Biochemist: The target is a bacterial rhodanese-like domain-containing protein.

Target sequence: MKTIPTIMMLLLGAVACAQPEAQKHTPSDVDYPGFVELTAEAEEHRKTHTVSLEDFIRLSKEKGTMILDTRSEKMYKAKHVKGAVHLNFSDFTADKLAKVIPSKDTRVLIYCNNNLDKDPYYFARKSAPLALNIPTFINLYGYGYKNVYELNALVPVVPDLGEKGPALEFEGTAVEASSTVKSKAE

Starting minibinder sequence: MSVEEKNKILEELYRELVRKLKKLIKQVENGGDLEKIKKEFKKIQKEYMEAFRRYGDIGENEYSEEVVNLVDEIMRLEKELIAKIRAAE

Co-folded model of the target and the binder:
């Protein structure tokens, strides 16, 4: 008297027909979820690791502090903040960072094009979310160089007439060539 | 507009800015009207940035040596002019 209605689950046949090709090579060694987590941690860390122009200049003169410029070698050689040490961002590895930064406790001051105004040939402004400071800060944090501070100012390369505070000084072949031309013209 | 044409325009515009800056420096040295000199200097700074905005969309290796030399000279002269204005105030 109790006939159970036939409800057939017909789910399995169509799924079994599609198989991806076997992968020939080990997948690339990249971790997008890890990068997202690292970025969130670095952003939180950055909230207490920015400096004004005045503090950037003052700290740069202290023992155990360095300025790191991660722009291209060509533009670094041409014109950079006086005393900055160079490592191109694309060259970041644990070994190369360890050759440039004395220890994990070293205070590292960073800047990029988007900190420097009115010199667009040497310091071309990038889109704000793509500014070089962003990946530099995240990478330094991720490699364990957590005593990193980012310049939080947009500073004209030639100080404004009314500006009386400390100013960034620059060096490189473009500055040396300009000084030579001035000397000959005098 | 070709890269060559952009470079020629920048060379002409920037040579004129160099001449203007040198003239302002001499005006400060000769005791000229500092407020008038400051106003003209601000115009020169705007002209420099506008020329770069209009014609400076070139690859970094595609700027002529003359344009690069003029950029360096402009920045040197601006620094010199600022220092002389401050000394005269």
């Amino acid at each position: 008297m109790k006939t159970i209605p036939t409800i057939m689950m017909l789910l399995l046949g169509a799924v079994a027909c599609a198989q991806p090709e076997a992968q020939k090579h080990t997948p690339s060694d990249v971790d997008y979820p890890g990068f997202v987590e690292l970025t969130a941690e670095a952003e939180e860390h950055r909230k207490t690791h920015t400096v004004s122009l005045e503090d950037f200049i003052r700290l740069s003169k202290e023992k155990g502090t360095m300025i790191l410029d991660t722009r291209s070698e060509k533009m670094y050689k041409a014109k950079h903040v006086k005393g900055a040490v160079h490592l191109n961002f694309s060259d970041f590895t644990a070994d190369k960072l360890a050759k440039v930064i004395p220890s994990k406790d070293t205070r590292v001051l960073i800047y990029c094009n988007n900190n420097l105004d009115k010199d667009p040939y040497y310091f071309a402004r990038k889109s704000a979310p793509l500014a070089l400071n962003i990946p530099t800060f995240i990478n330094l944090y991720g490699y364990g160089y957590k005593n990193v501070y980012e310049l939080n100012a947009l500073v004209p390369v030639v100080p404004d007439l009314g500006e009386k505070g400390p100013a960034l000084e620059f060096e490189g072949t473009a500055v040396e060539a300009s000084s030579t031309v001035k000397s000959k013209a005098e | 507009m070709s890269v060559e044409e952009k470079n020629k325009i920048l060379e002409e515009l920037y040579r004129e800015l160099v001449r203007k800056l040198k003239k302002l420096i001499k005006q400060v040295e000769n005791g000229g009207d500092l407020e008038k000199i400051k106003k003209e200097f601000k115009k020169i700074q705007k002209e420099y940035m506008e020329a770069f905005r209009r014609y400076g969309d070139i690859g970094e290796n595609e700027y002529s040596e003359e344009v690069v030399n003029l950029v360096d000279e402009i920045m040197r002269l601006e620094k010199e002019l600022i220092a002389k204005i401050r000394a005269a105030e």

Structural biologist: The structures, and whether each mutation helps, harms or preserves binding, are computed rather than measured.

Biochemist: How does the binder fare with Phe41Tyr + Glu73Phe + Ile85Leu?

Structural biologist: By the model it is about as likely to bind, so the starting design stays. Positions 41 in helix 2 and 85 in helix 3 rest against the target's Leu161 before and after, while position 73 makes no lasting target contact either way.

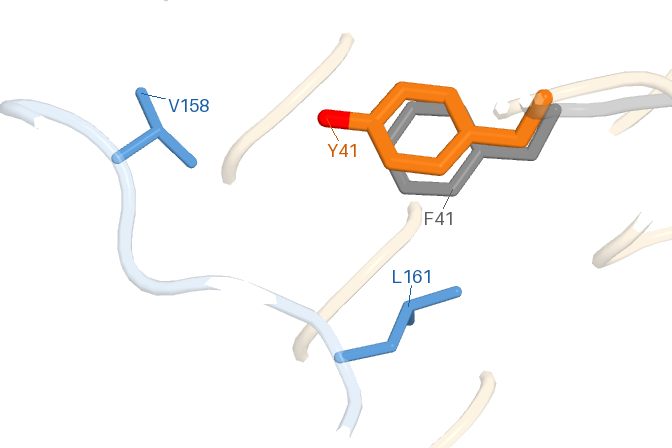
Phe41Tyr, with the old side chain gray, the new one orange and the target's Val158 and Leu161 blue. Dashes in these pictures mark polar contacts in a single prediction; the text goes by what most predictions agree on, which may be fewer bonds.

Biochemist: What about Tyr63Phe?

Structural biologist: This candidate is more likely to bind, by the model, and becomes the best design so far. Either ring at this loop position lies against the target's Tyr121. Removing the hydroxyl may spare the cost of partly burying a polar group, though the contacts show no difference.

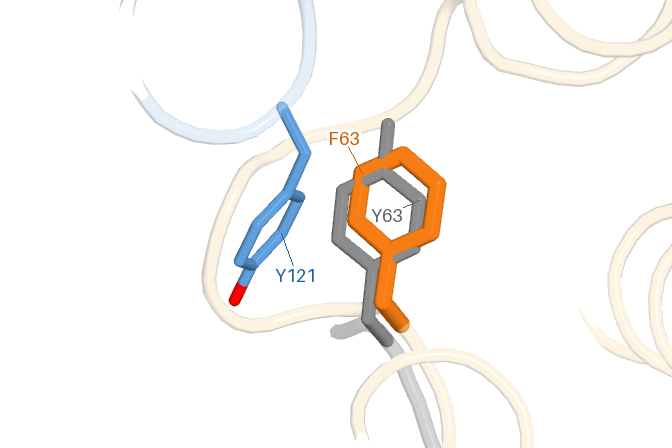
Tyr63Phe beside the target's Tyr121.

Biochemist: And Ile82Val?

Structural biologist: The model makes binding more likely, and Val82 is carried forward. This helix 3 residue still meets the target's Leu161, and the binder's Glu78 now reaches the target's Val158. Perhaps the helix settles differently against that target loop.

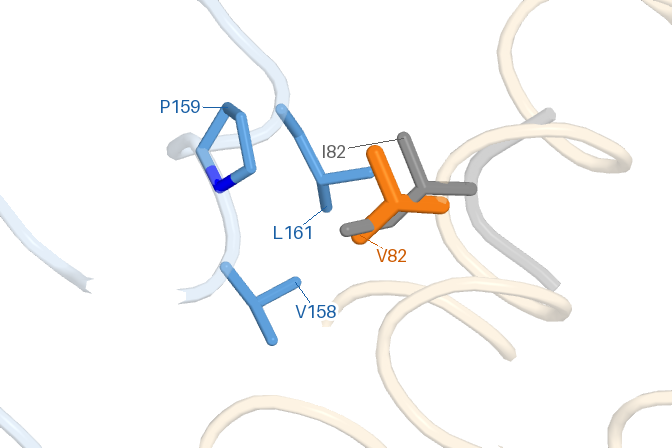
Ile82Val with the target's Val158, Pro159 and Leu161.

Biochemist: What does Glu60Ile do?

Structural biologist: It leaves the predicted chance of binding about level and is not kept. This loop residue gives up a salt bridge to the target's Lys74, stays against the target's Met75 and adds its Tyr121. Nonpolar contact may compensate for the lost charge pair.

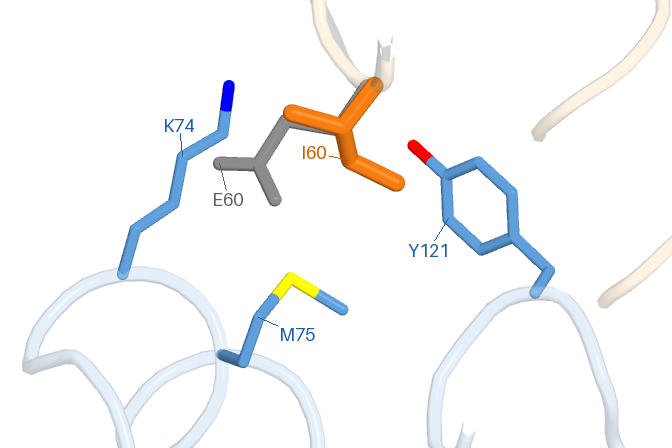
Glu60Ile with the target's Lys74, Met75 and Tyr121.

Biochemist: How about Lys79Ala in the binder?

Structural biologist: Binding is about as likely in the model, so lysine stays. Its salt bridge from helix 3 to the target's Glu169 is replaced by alanine touching the target's Val158, apparently an even trade.

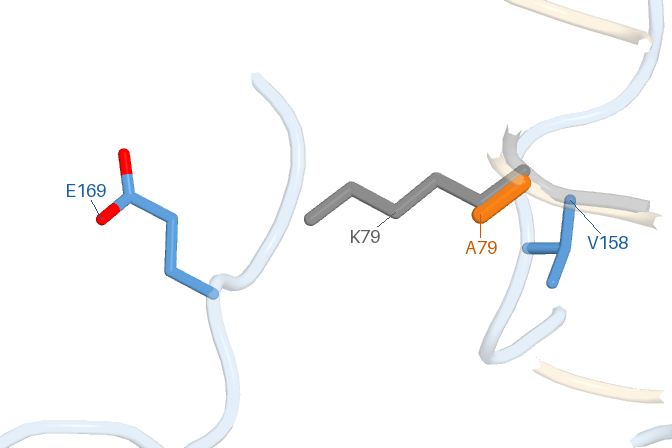
Lys79Ala near the target's Val158 and Glu169.

Biochemist: What happens with Val71Phe?

Structural biologist: The model sees no real change, and valine remains. From helix 3, valine only grazes the target's Tyr121 and Tyr122. Phenylalanine leans on that Tyr121, which also gains a backbone hydrogen bond from the binder's Glu60, yet these additions bring no evident benefit.

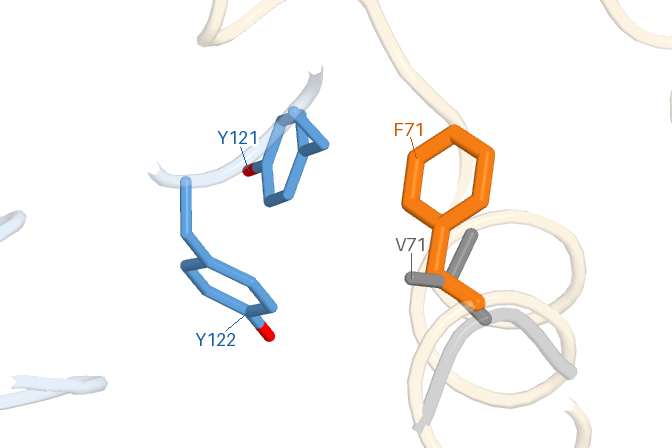
Val71Phe beside the target's Tyr121 and Tyr122.

Biochemist: And the binder's Met75Ile?

Structural biologist: It is neither more nor less likely to bind, by the model, and is set aside. This helix 3 position keeps the target's Asp119 and exchanges its Val157 for Val158, while the binder's Lys79 picks up Val157. The packing seems merely rearranged.

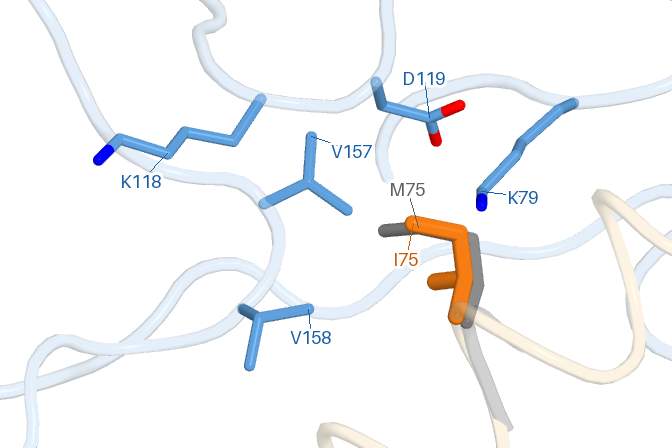
Met75Ile with the target's Asp119, Val157 and Val158.

Biochemist: What comes of Lys46Asp + Met75Tyr?

Structural biologist: The pair is more likely to bind, by the model, and both mutations join the best design so far. Position 46 in helix 2 has no stable target contact with either residue. Where methionine touches the target's Asp119 and Val157, tyrosine spans its Lys79, Val157, Val158 and Val175, although the binder's Arg76 stops resting on the target's Ser178. A broad ring among valines is a plausible cause, but neither mutation appears alone.

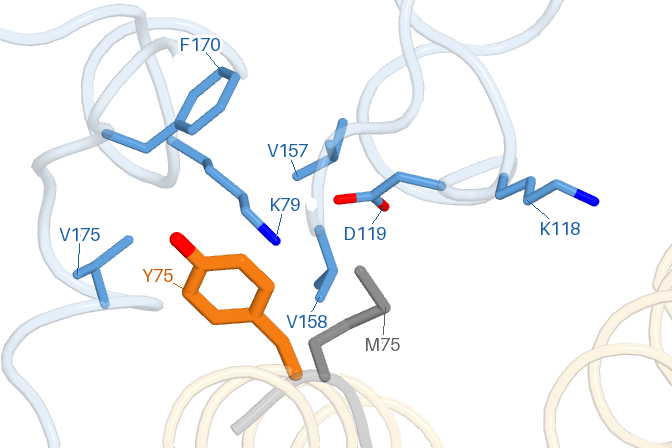
Met75Tyr among target residues including Lys79, Asp119, Val157, Val158 and Val175.

Biochemist: How does Glu73Gln + Val82Phe compare?

Structural biologist: Its modelled likelihood of binding is much the same, so neither is adopted. Position 73 still has no steady partner. Phe82 adds the target's Val158 and Pro159 to Leu161, and the binder's Val71 meets the target's Tyr121. Since a large ring is tolerated, small size alone probably does not explain valine's advantage over isoleucine.

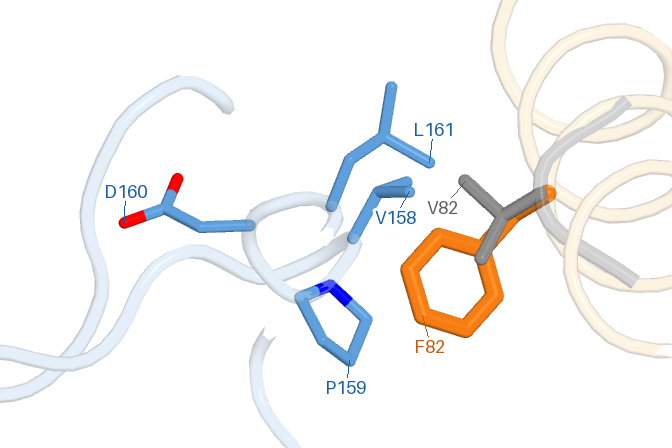
Val82Phe with the target's Val158, Pro159, Asp160 and Leu161.

Biochemist: What about Tyr75Leu + Glu78Gln?

Structural biologist: By the model, this candidate is less likely to bind, and it is dropped. Leucine touches only the target's Asp119, giving up tyrosine's partners, whereas position 78 keeps the target's Val158. The binder's Asp72 also loses the target's Ala174, while its Arg76 regains the target's Ser178. Losing the ring is the likelier cause, though removing the charge at 78 could contribute.

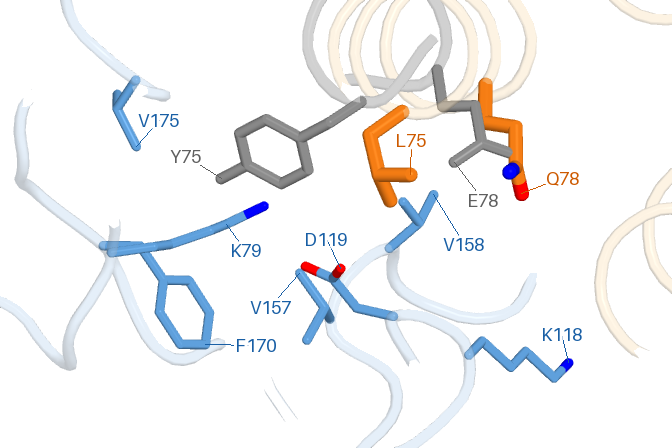
Tyr75Leu + Glu78Gln with target residues including Lys79, Asp119, Val157, Val158 and Val175.

Biochemist: And Ile58Leu?

Structural biologist: The predicted odds of binding hold steady, and isoleucine stays. Neither side chain at this loop position engages the target consistently, although the binder's Glu60 gains packing against the target's Lys74.

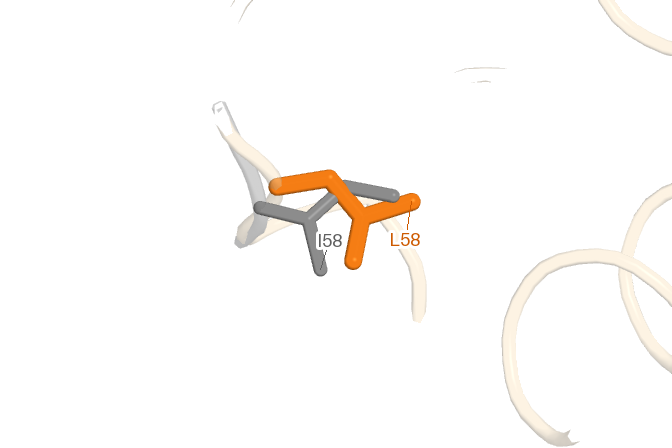
Ile58Leu, with no target residue near enough to draw.

Biochemist: What does Lys22Leu do?

Structural biologist: The model finds it about equally likely to bind, so lysine is retained. This helix 1 position makes no sustained target contact, which presumably leaves the new hydrophobic side chain nothing to grip there.

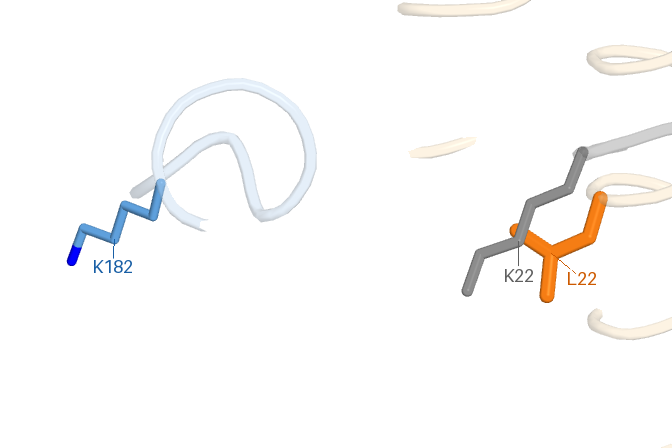
Lys22Leu with the target's Lys182.

Biochemist: How does Asp72Tyr fare?

Structural biologist: Binding becomes less likely in the model, so aspartate stays. From helix 3, it hydrogen-bonds to the target's Tyr122 and touches both that ring and Ala174. Tyrosine leaves Tyr122 and lies along the target's Ala174, Ala177, Ser178 and Val181, with a backbone hydrogen bond to Ser178. The binder's Gln45 and Asp46 gain contacts with the target's Lys118, but its Tyr75 loses the target's Val157 and Val175. I infer that the Tyr122 bond and the seating of Tyr75 outweigh the added surface.

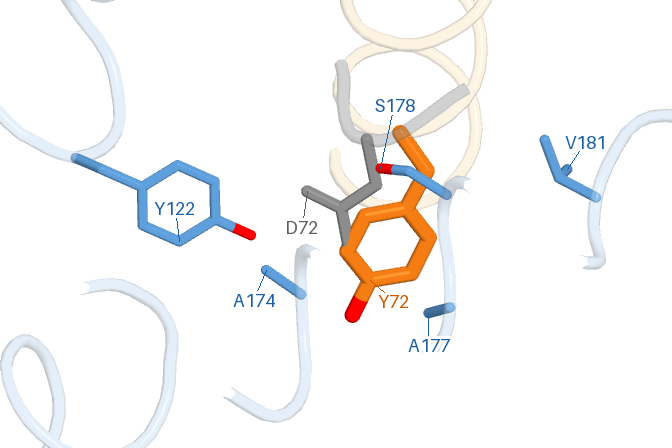
Asp72Tyr with the target's Tyr122, Ala174, Ala177, Ser178 and Val181.

Biochemist: What happens with Lys38Gln + Val68Leu + Ile85Phe?

Structural biologist: The model rates it more likely to bind, making it the best design so far. Gln38 in helix 2 keeps contact with the target's Leu161 and adds a hydrogen bond to its backbone. Leu68 in helix 3 stays on the target's Tyr121, and Phe85 covers the target's Gly162 as well as Leu161. Glycine has no side chain, so a flat ring can approach closely. The binder's Glu60, Val71 and Arg76 gain contacts too, while its Arg86 loses a hydrogen bond to the target's Asp160 backbone. No single mutation can take the credit.

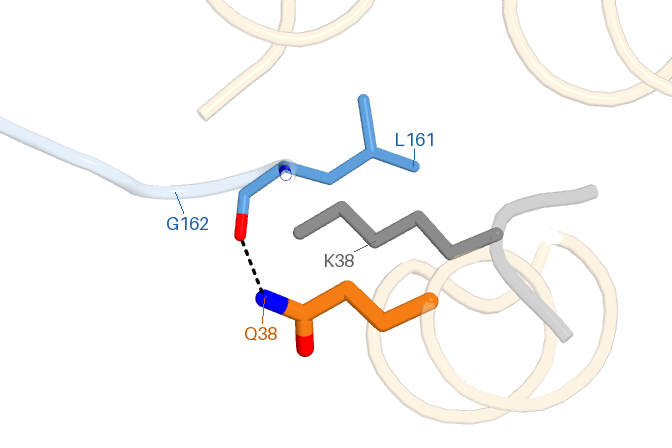
Lys38Gln beside the target's Leu161 and Gly162.

Biochemist: And Glu60Asp?

Structural biologist: It is about as likely to bind, by the model, and glutamate remains. The shorter residue keeps the target's Met75 and the backbone hydrogen bond to its Tyr121 but loses the salt bridge to its Lys74. As with isoleucine here, that bridge looks dispensable.

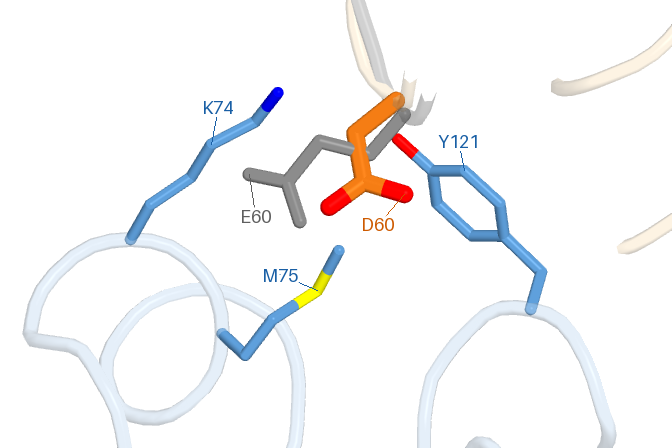
Glu60Asp with the target's Lys74, Met75 and Tyr121.

Biochemist: What about Phe85Leu?

Structural biologist: That makes binding less likely, by the model, so phenylalanine stays. Leucine holds the target's Leu161 but not Gly162. The binder's Gln38 loses its hydrogen bond, its Leu81 and Val71 lose packing, and its Lys42 approaches the like-charged Lys118 of the target, although Arg86 recovers its bond to the target's Asp160. This single mutation suggests that the ring also supports neighbouring contacts.

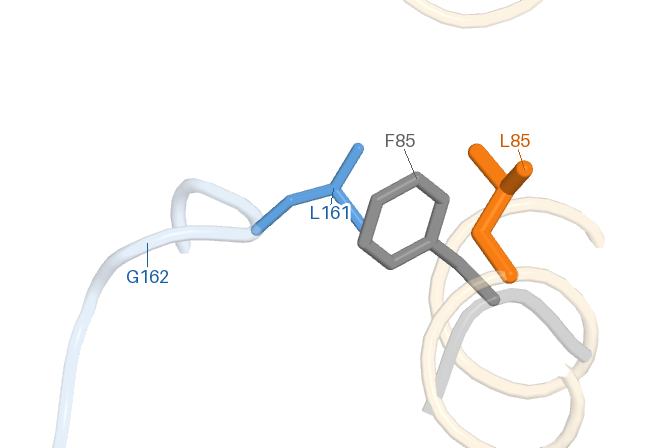
Phe85Leu beside the target's Leu161 and Gly162.

Biochemist: How does Glu89Asp compare?

Structural biologist: The computed likelihood of binding is essentially unchanged, and glutamate is kept. Either acid at the binder's tail forms a salt bridge with the target's Lys164, so length seems unimportant here.

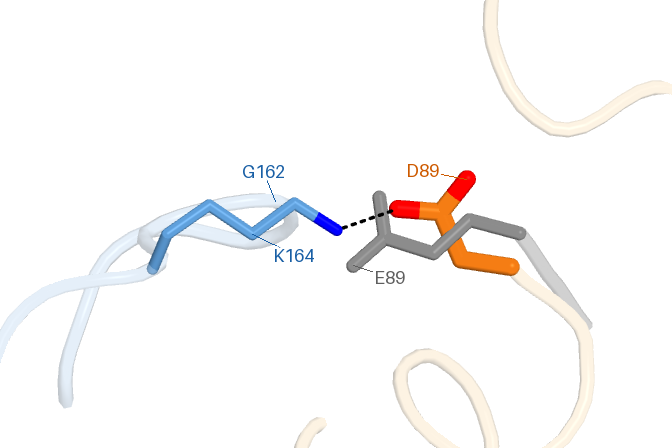
Glu89Asp near the target's Gly162 and Lys164.

Biochemist: Which design is best overall?

Structural biologist: The one carrying Lys38Gln + Lys46Asp + Tyr63Phe + Val68Leu + Met75Tyr + Ile82Val + Ile85Phe. By the model it is far more likely to bind than the start, and its interface is predicted with confidence.

Its sequence: MSVEEKNKILEELYRELVRKLKKLIKQVENGGDLEKIQKEFKKIQDEYMEAFRRYGDIGENEFSEEVLNLVDEIYRLEKELVAKFRAAE

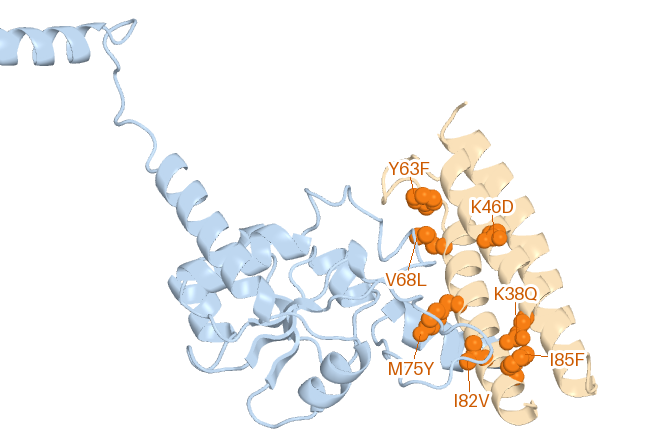
The final complex, with the target pale blue, the binder pale orange and side chains that differ from the start as orange spheres.

Biochemist: What does this target want from a binder?

Structural biologist: The predictions favor nonpolar cover for two target loops. Around the target's Leu161, that means the binder's Phe41, Leu81, Val82 and Phe85, with Gln38 offering an amide to the backbone. Over the target's Pro120 and Tyr121, it means the binder's Tyr48, Met49, Phe52, Phe63 and Leu68. Between these patches, they favor a broad aromatic at binder position 75, reaching the target's valines, and a small hydrogen-bonding aspartate at 72, facing the target's Tyr122.

They argue against leucine in place of the binder's ring at 85 and probably at 75, and against tyrosine at 72. They also prefer phenylalanine to tyrosine at 63 and valine to isoleucine at 82. The binder's salt bridges from 60 and 79 appear exchangeable, mutations away from the interface at 22 and 58 offer little, and extra contacts alone do not reliably raise the predicted chance of binding.